Researcher: The binder covers a patch where a helix of the target meets neighbouring strands, a largely hydrophobic surface with charged residues around it. The target is a fluoroacetyl-CoA-specific thioesterase-like domain-containing protein from Copranaerobaculum intestinale.

Its sequence: MEFTVADFMSAKQVGSGDADVLATPIMIAWMENAAKHALQPFLEAGETTVGIHVDCSHDAASPIGINVKVTAVVKEVHRRIITFDVYAEDAKGPIGRGTHERAVVLSDRFMRKAAERSL

The starting 91-residue minibinder: MVLRVTSEDDRPRALALFRRLSRRNRLRALRRLVRLAREVMPSPSDPYELEFRLDSRSRGGVATVYVRSRGRERVFELEVRGDRFRFRRLQ

Predicted complex (target, then binder):
Amino acid sequence: MEFTVADFMSAKQVGSGDADVLATPIMIAWMENAAKHALQPFLEAGETTVGIHVDCSHDAASPIGINVKVTAVVKEVHRRIITFDVYAEDAKGPIGRGTHERAVVLSDRFMRKAAERSL
Amino acid sequence: MVLRVTSEDDRPRALALFRRLSRRNRLRALRRLVRLAREVMPSPSDPYELEFRLDSRSRGGVATVYVRSRGRERVFELEVRGDRFRFRRLQ
């Protein structure tokens, strides 16, 4: 998947740092997005995946306006847990990489359980 | 994993065979695909690509799966009957 660094995606704007470069949490969100979409074709209506683990490095700073390519590759499947290798790169090379885990869940059941925390 | 479909306008249909399986067996089929992909990858850290092709008979529960990594390729047949699946190497 490809993304462009916008002003609101900077560490300065999201509050994760002072620099006007791609915020680490936004790069992570892109990695999750890539992993979610890689699995979507294997899911039925009423099923989704939720992120449960991220372990990655952010190895290069990305200025506003550059394109970033994000790739997620399924590394392992164990029951309902899917483990991905995730990579981010720009025109100059790698900018981040790591692993990500997502769980396959039933959307309605997951949302009902989450709502219990609002009591 | 990069999923490709030879039917340009029908990516969900290329994977419709998996919708015939229960969630448990869909995940088992995906696990099998990952293990088959490892046989094509020169090293465990290499990426791989999957391409599913439906032919005119894919409604009979059969698809061709191309697995590619670093210029290497293997081709498998995926067959789904009821809540069961089978992969068979073609090339």

How do they fit together?

Modeller: All structures and outcomes here are computed predictions, untested by experiment. The binder's first helix lies against target Pro41 and Phe42. Its second helix runs from target Glu47 and Val104 to Val77 and Val74, while binder loops reach target Val73.

Researcher: What happens with the binder replacements L27R, E49Q and R57D?

Modeller: Computed binding goes down sharply. Binder Leu27, in the second helix, rested against target Arg80 and Val104, while the other two positions had no stable contacts. Arginine there may repel Arg80 and suit valine poorly, but the variant cannot be placed reliably, so that is an inference.

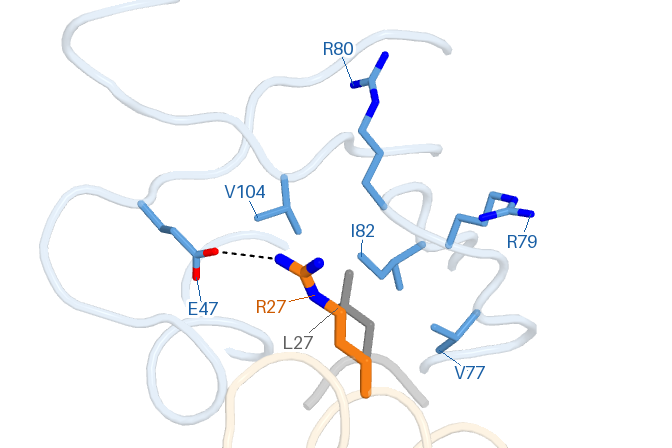
L27R near target Arg80 and Val104, with the old side chain gray, the new one orange and target residues blue. Each close-up shows one of several predicted models, with close polar atoms joined by dashes; the text follows the consensus of the predictions, so the two can differ.

Researcher: And R32E with S45G?

Modeller: The pair is predicted to be harmless, with no real gain, and is not kept. Binder position 32 stays off the target. In a binder loop, Ser45 only grazed target Tyr87, whereas Gly45 hydrogen-bonds to it through the backbone. The second helix gains contacts with target Phe42 and Lys75 but loses some with Arg80 and Val104.

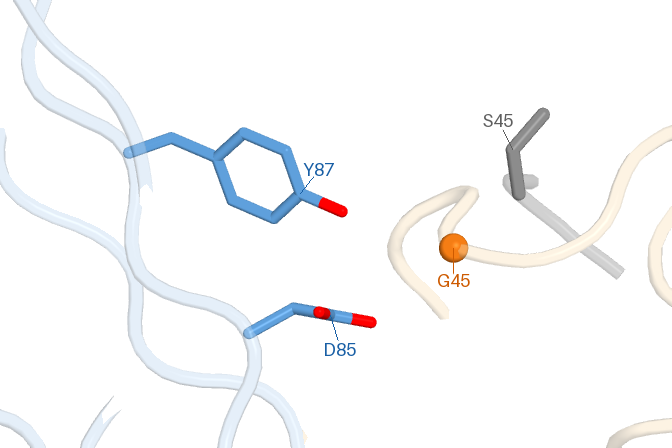
S45G beside target Asp85 and Tyr87.

Researcher: What about M1Q, L27R and V34L?

Modeller: This variant ranks far worse than the start, and its binding position is uncertain. Binder Met1 had nestled against target Phe42, Val73 and Val74, and binder Val34 also met Val74. A polar glutamine or larger leucine could disturb that packing. L27R is again a suspect, though it is not isolated.

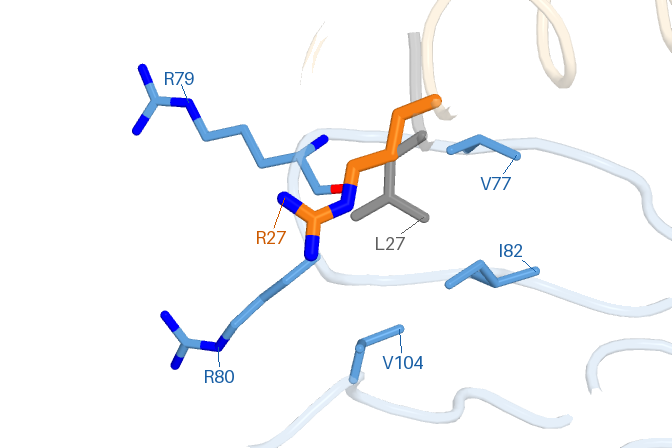
L27R among target Val77, Arg80, Ile82 and Val104.

Researcher: How does S7P with S45G fare?

Modeller: It outperforms the start in silico and becomes the best design so far. Binder Gly45 again bonds to target Tyr87, perhaps because glycine lets the loop bend more freely, and the second helix adds contacts with target Phe42 and Lys75. Binder position 7, in the first helix, has no stable contact either way. Since S45G brought no gain alongside R32E, its hydrogen bond alone cannot take the credit.

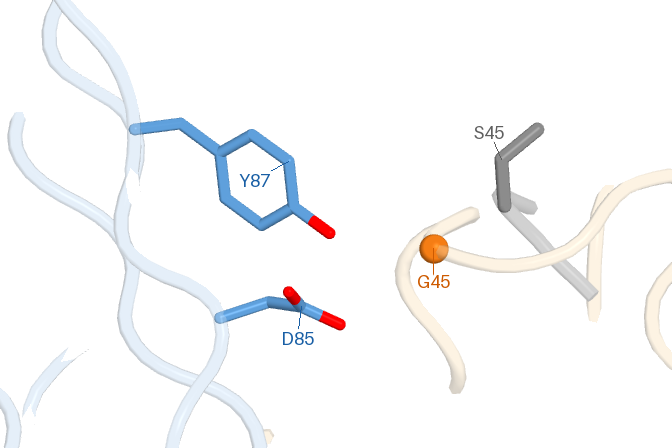
S45G with target Asp85 and Tyr87.

Researcher: Suppose A14G and M41Q are added.

Modeller: Together they are predicted to be helpful, and both carry forward. Binder position 14 remains off the interface, while Gln41, in a loop, now brushes target Val73. Binder Arg19 gains a hydrogen bond to the backbone of target Pro41, but binder Arg26 loses its salt bridge to target Glu44. These mixed shifts don't clearly explain the gain.

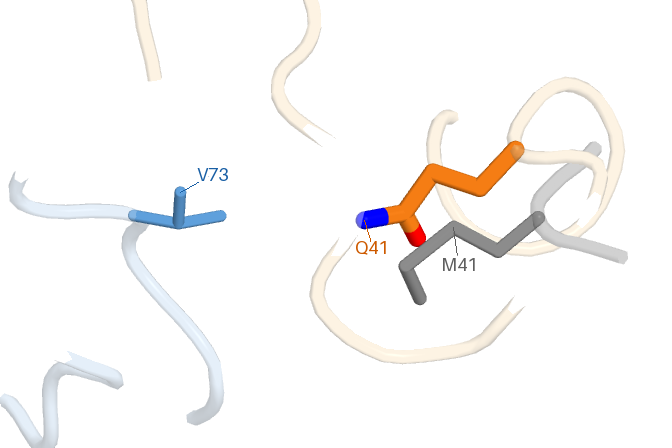
M41Q next to target Val73.

Researcher: What do M1F, R31F and V34F do?

Modeller: They are expected to reduce affinity greatly, and no dependable complex emerges. Binder Met1 had contacted target Phe42 and Val74, binder Arg31 lay on target Val77, and binder Val34 met target Val74 and Lys75. Three rigid rings may be too bulky where flexible or small side chains fitted.

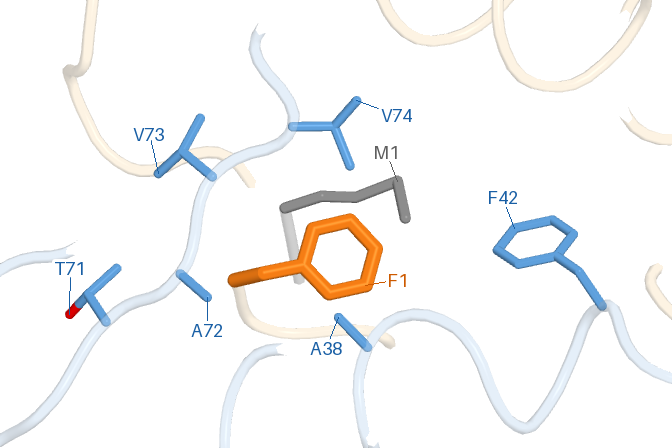
M1F near target Phe42, Ala72, Val73 and Val74.

Researcher: And R38Q with D46A?

Modeller: Computed binding is essentially unchanged, so the pair is left out. Glutamine at binder position 38, in the second helix, preserves arginine's hydrogen bond to the backbone of target Lys75, suggesting that a neutral donor suffices. Binder loop residue 46 skims target Val73 as either aspartate or alanine.

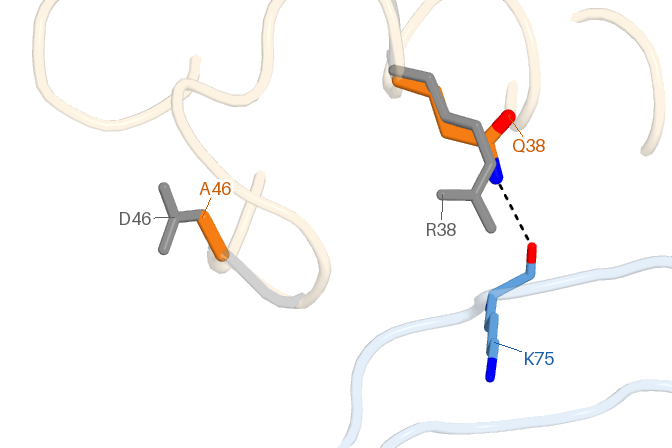
R38Q and D46A, shown with target Lys75.

Researcher: How about L27W and R38Y?

Modeller: The variant underperforms badly in silico. Binder Trp27 keeps target Val104 and trades Arg80 for Phe42, Leu43 and Ile82, while binder Tyr38 still bonds to the target's Lys75 backbone. The contacts don't explain the drop, though fitting in either large ring might cause strain.

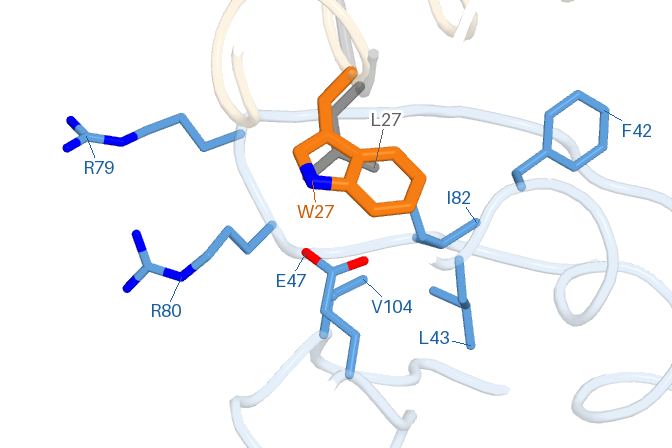
L27W among target Phe42, Leu43, Arg80, Ile82 and Val104.

Researcher: What follows from L27D and P47E?

Modeller: They are predicted to be very harmful, leaving no trustworthy bound arrangement. Aspartate at binder position 27 might seem a partner for target Arg80, but it removes leucine's hydrophobic surface beside target Val104. Binder Pro47 made only light contact with target Thr71 and Val73, yet its rigidity may shape the loop. Either loss could be responsible.

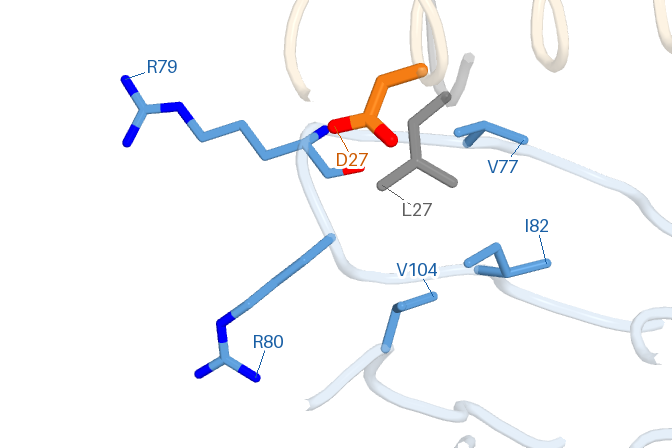
L27D near target Arg80, Ile82 and Val104.

Researcher: What about R23E, L50A and F52Y?

Modeller: That combination ranks much worse. Binder Arg23, in the second helix, lay against target Glu47 and Leu106. Glutamate forms a salt bridge with target Arg80 but puts a like charge beside Glu47. On the binder's first strand, Ala50 loses leucine's faint contact with target Phe42, and Tyr52 only grazes the ring that Phe52 pressed against. Repulsion and looser packing could both contribute.

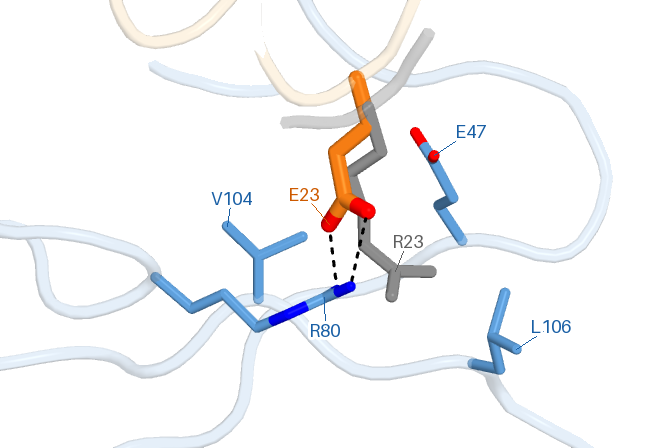
R23E with target Glu47, Arg80, Val104 and Leu106.

Researcher: And L3R with Y48A?

Modeller: Computed binding goes down steeply. Binder Leu3 had covered target Pro41 and Phe42. Binder Tyr48 had leaned on target Val73 and hydrogen-bonded to the Val74 backbone. Neither new loop residue holds a contact, and binder Met1 loses its packing too. Arginine is plausibly too polar for that patch, and alanine too short.

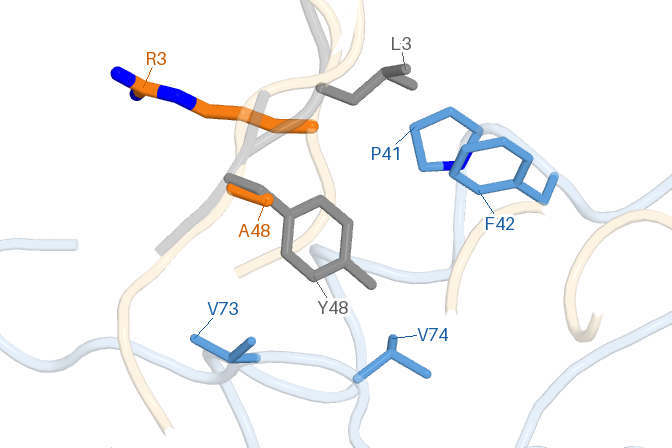
L3R and Y48A beside target Pro41, Phe42, Val73 and Val74.

Researcher: What do V2T, P12A and D46A do?

Modeller: They are expected to enhance affinity, and this becomes the best design so far. Binder positions 2, near the chain's start, and 12, in the first helix, make no lasting target contact before or after. Binder position 46 still skims target Val73. The contacts offer no explanation.

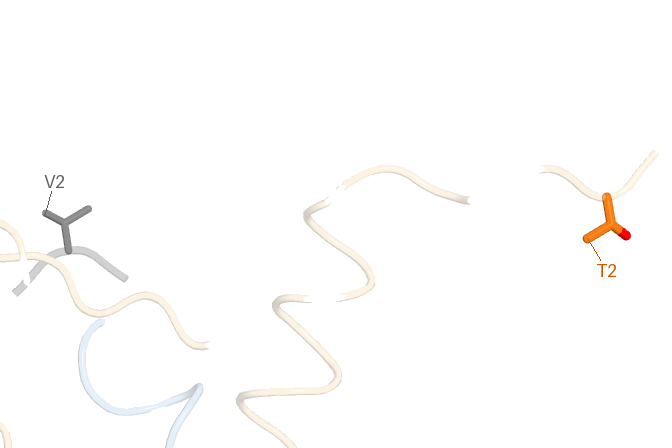
V2T, with the old binder laid onto the new pose and no target residue close enough to draw.

Researcher: How do L15I and R70E fare?

Modeller: The variant ranks about level and is not adopted. In the first helix, binder Leu15 touched target Pro41 and Phe42, whereas isoleucine retains only Phe42. Binder loop position 70 stays off the interface. A similar hydrophobic side chain at position 15 seems tolerated.

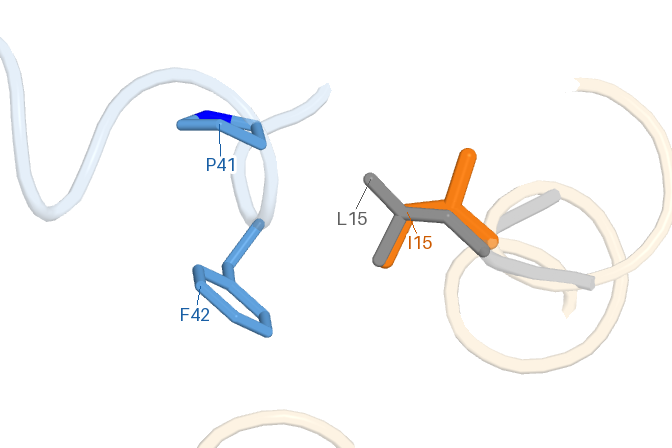
L15I against target Pro41 and Phe42.

Researcher: What about G45Y, P47I and Y48V?

Modeller: A large reduction in affinity is expected, and the binder can no longer be placed with confidence. Binder Gly45 and Pro47 sat lightly near target Val73 and Tyr87, while binder Tyr48 supplied packing and a hydrogen bond. Replacing glycine and proline may reshape the loop, and valine lacks tyrosine's reach and hydroxyl.

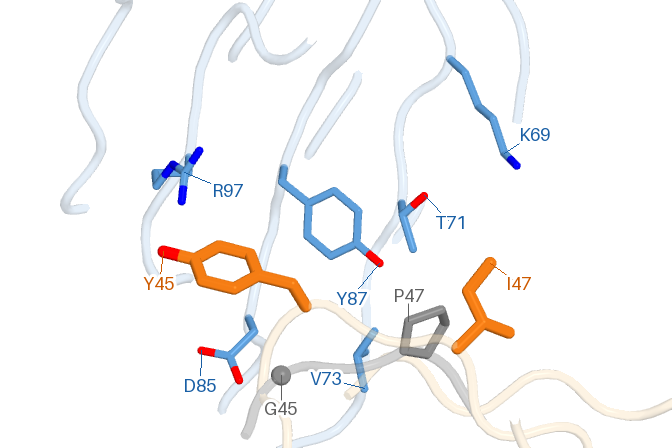
G45Y and P47I near target Thr71, Val73, Asp85 and Tyr87, with the variant laid onto the earlier design's pose.

Researcher: And L15M, L21M and G45E?

Modeller: In silico, these underperform by a wide margin. Binder Met15 preserves contact with target Pro41 and Phe42, binder loop residue 21 loses a slight touch on target Glu44, and binder Glu45 settles against target Tyr87. Little contact is lost, so the cause is unclear. Glutamate might restrict the loop or repel nearby target Asp85.

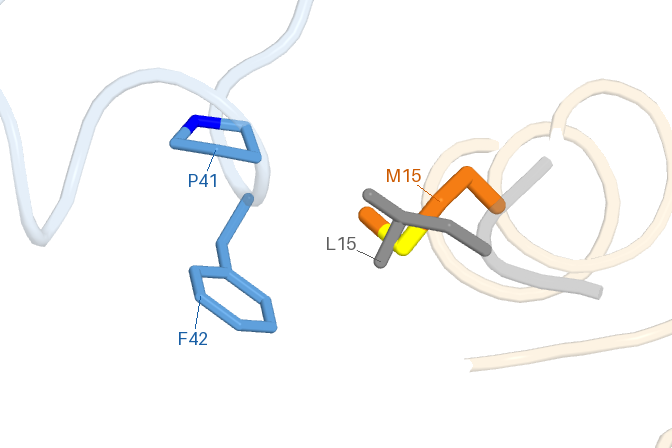
L15M beside target Pro41 and Phe42.

Researcher: What happens with R19Y and P47Y?

Modeller: The pair is predicted to be strongly harmful, with no reliable bound structure. Binder Arg19, in the first helix, had lain against target Pro41 and bonded to its backbone, which a stiffer tyrosine may not manage. Losing binder Pro47 could also unsettle the loop beside target Val73.

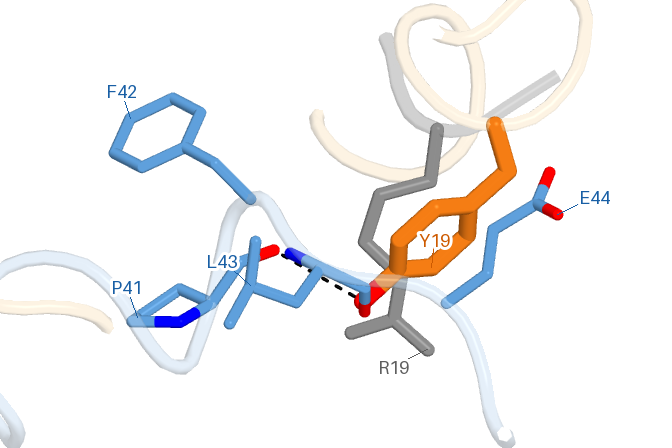
R19Y near target Pro41, Phe42, Leu43 and Glu44.

Researcher: Which design is best overall?

Modeller: The one carrying V2T, S7P, P12A, A14G, M41Q, S45G and D46A. It ranks far better than the start, and its interface is predicted with confidence.

Its sequence: MTLRVTPEDDRARGLALFRRLSRRNRLRALRRLVRLAREVQPSPGAPYELEFRLDSRSRGGVATVYVRSRGRERVFELEVRGDRFRFRRLQ

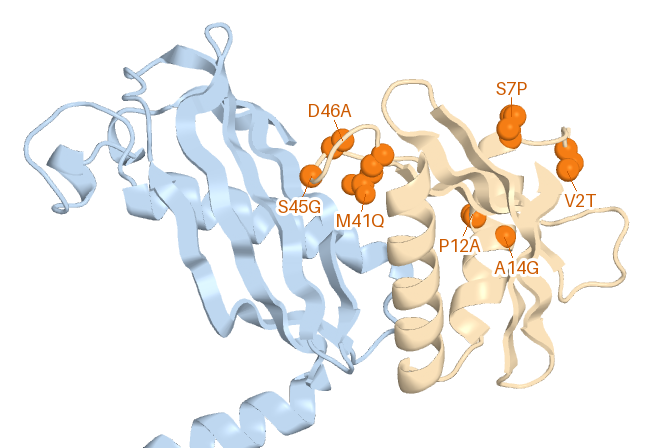
The whole final complex, with the target pale blue, the binder pale orange and side chains that differ from the start as orange spheres.

Researcher: So what does this target want from a binder?

Modeller: The predictions favor closely fitted hydrophobic contacts: binder Leu15, Phe18 and Phe52 around target Phe42, and the binder's modestly sized Leu27, Leu30 and Val34 on target Val104, Val77 and Val74, respectively. Hydrogen-bond donors at binder positions 19, 26, 38 and 48 engage the target backbone, with arginine at the first two, arginine or glutamine at 38, and tyrosine at 48. Binder Arg23 and Arg26 complement target Glu47.

The predicted gains came from grouped replacements at or beyond the interface's edge, leaving those residues in place. The losses also came in groups, so individual blame is uncertain. Still, the predictions favor keeping binder Gly45, Pro47 and Tyr48, and avoiding charge or a large ring at position 27, an acid facing target Glu47, and added aromatic bulk where the binder already fits.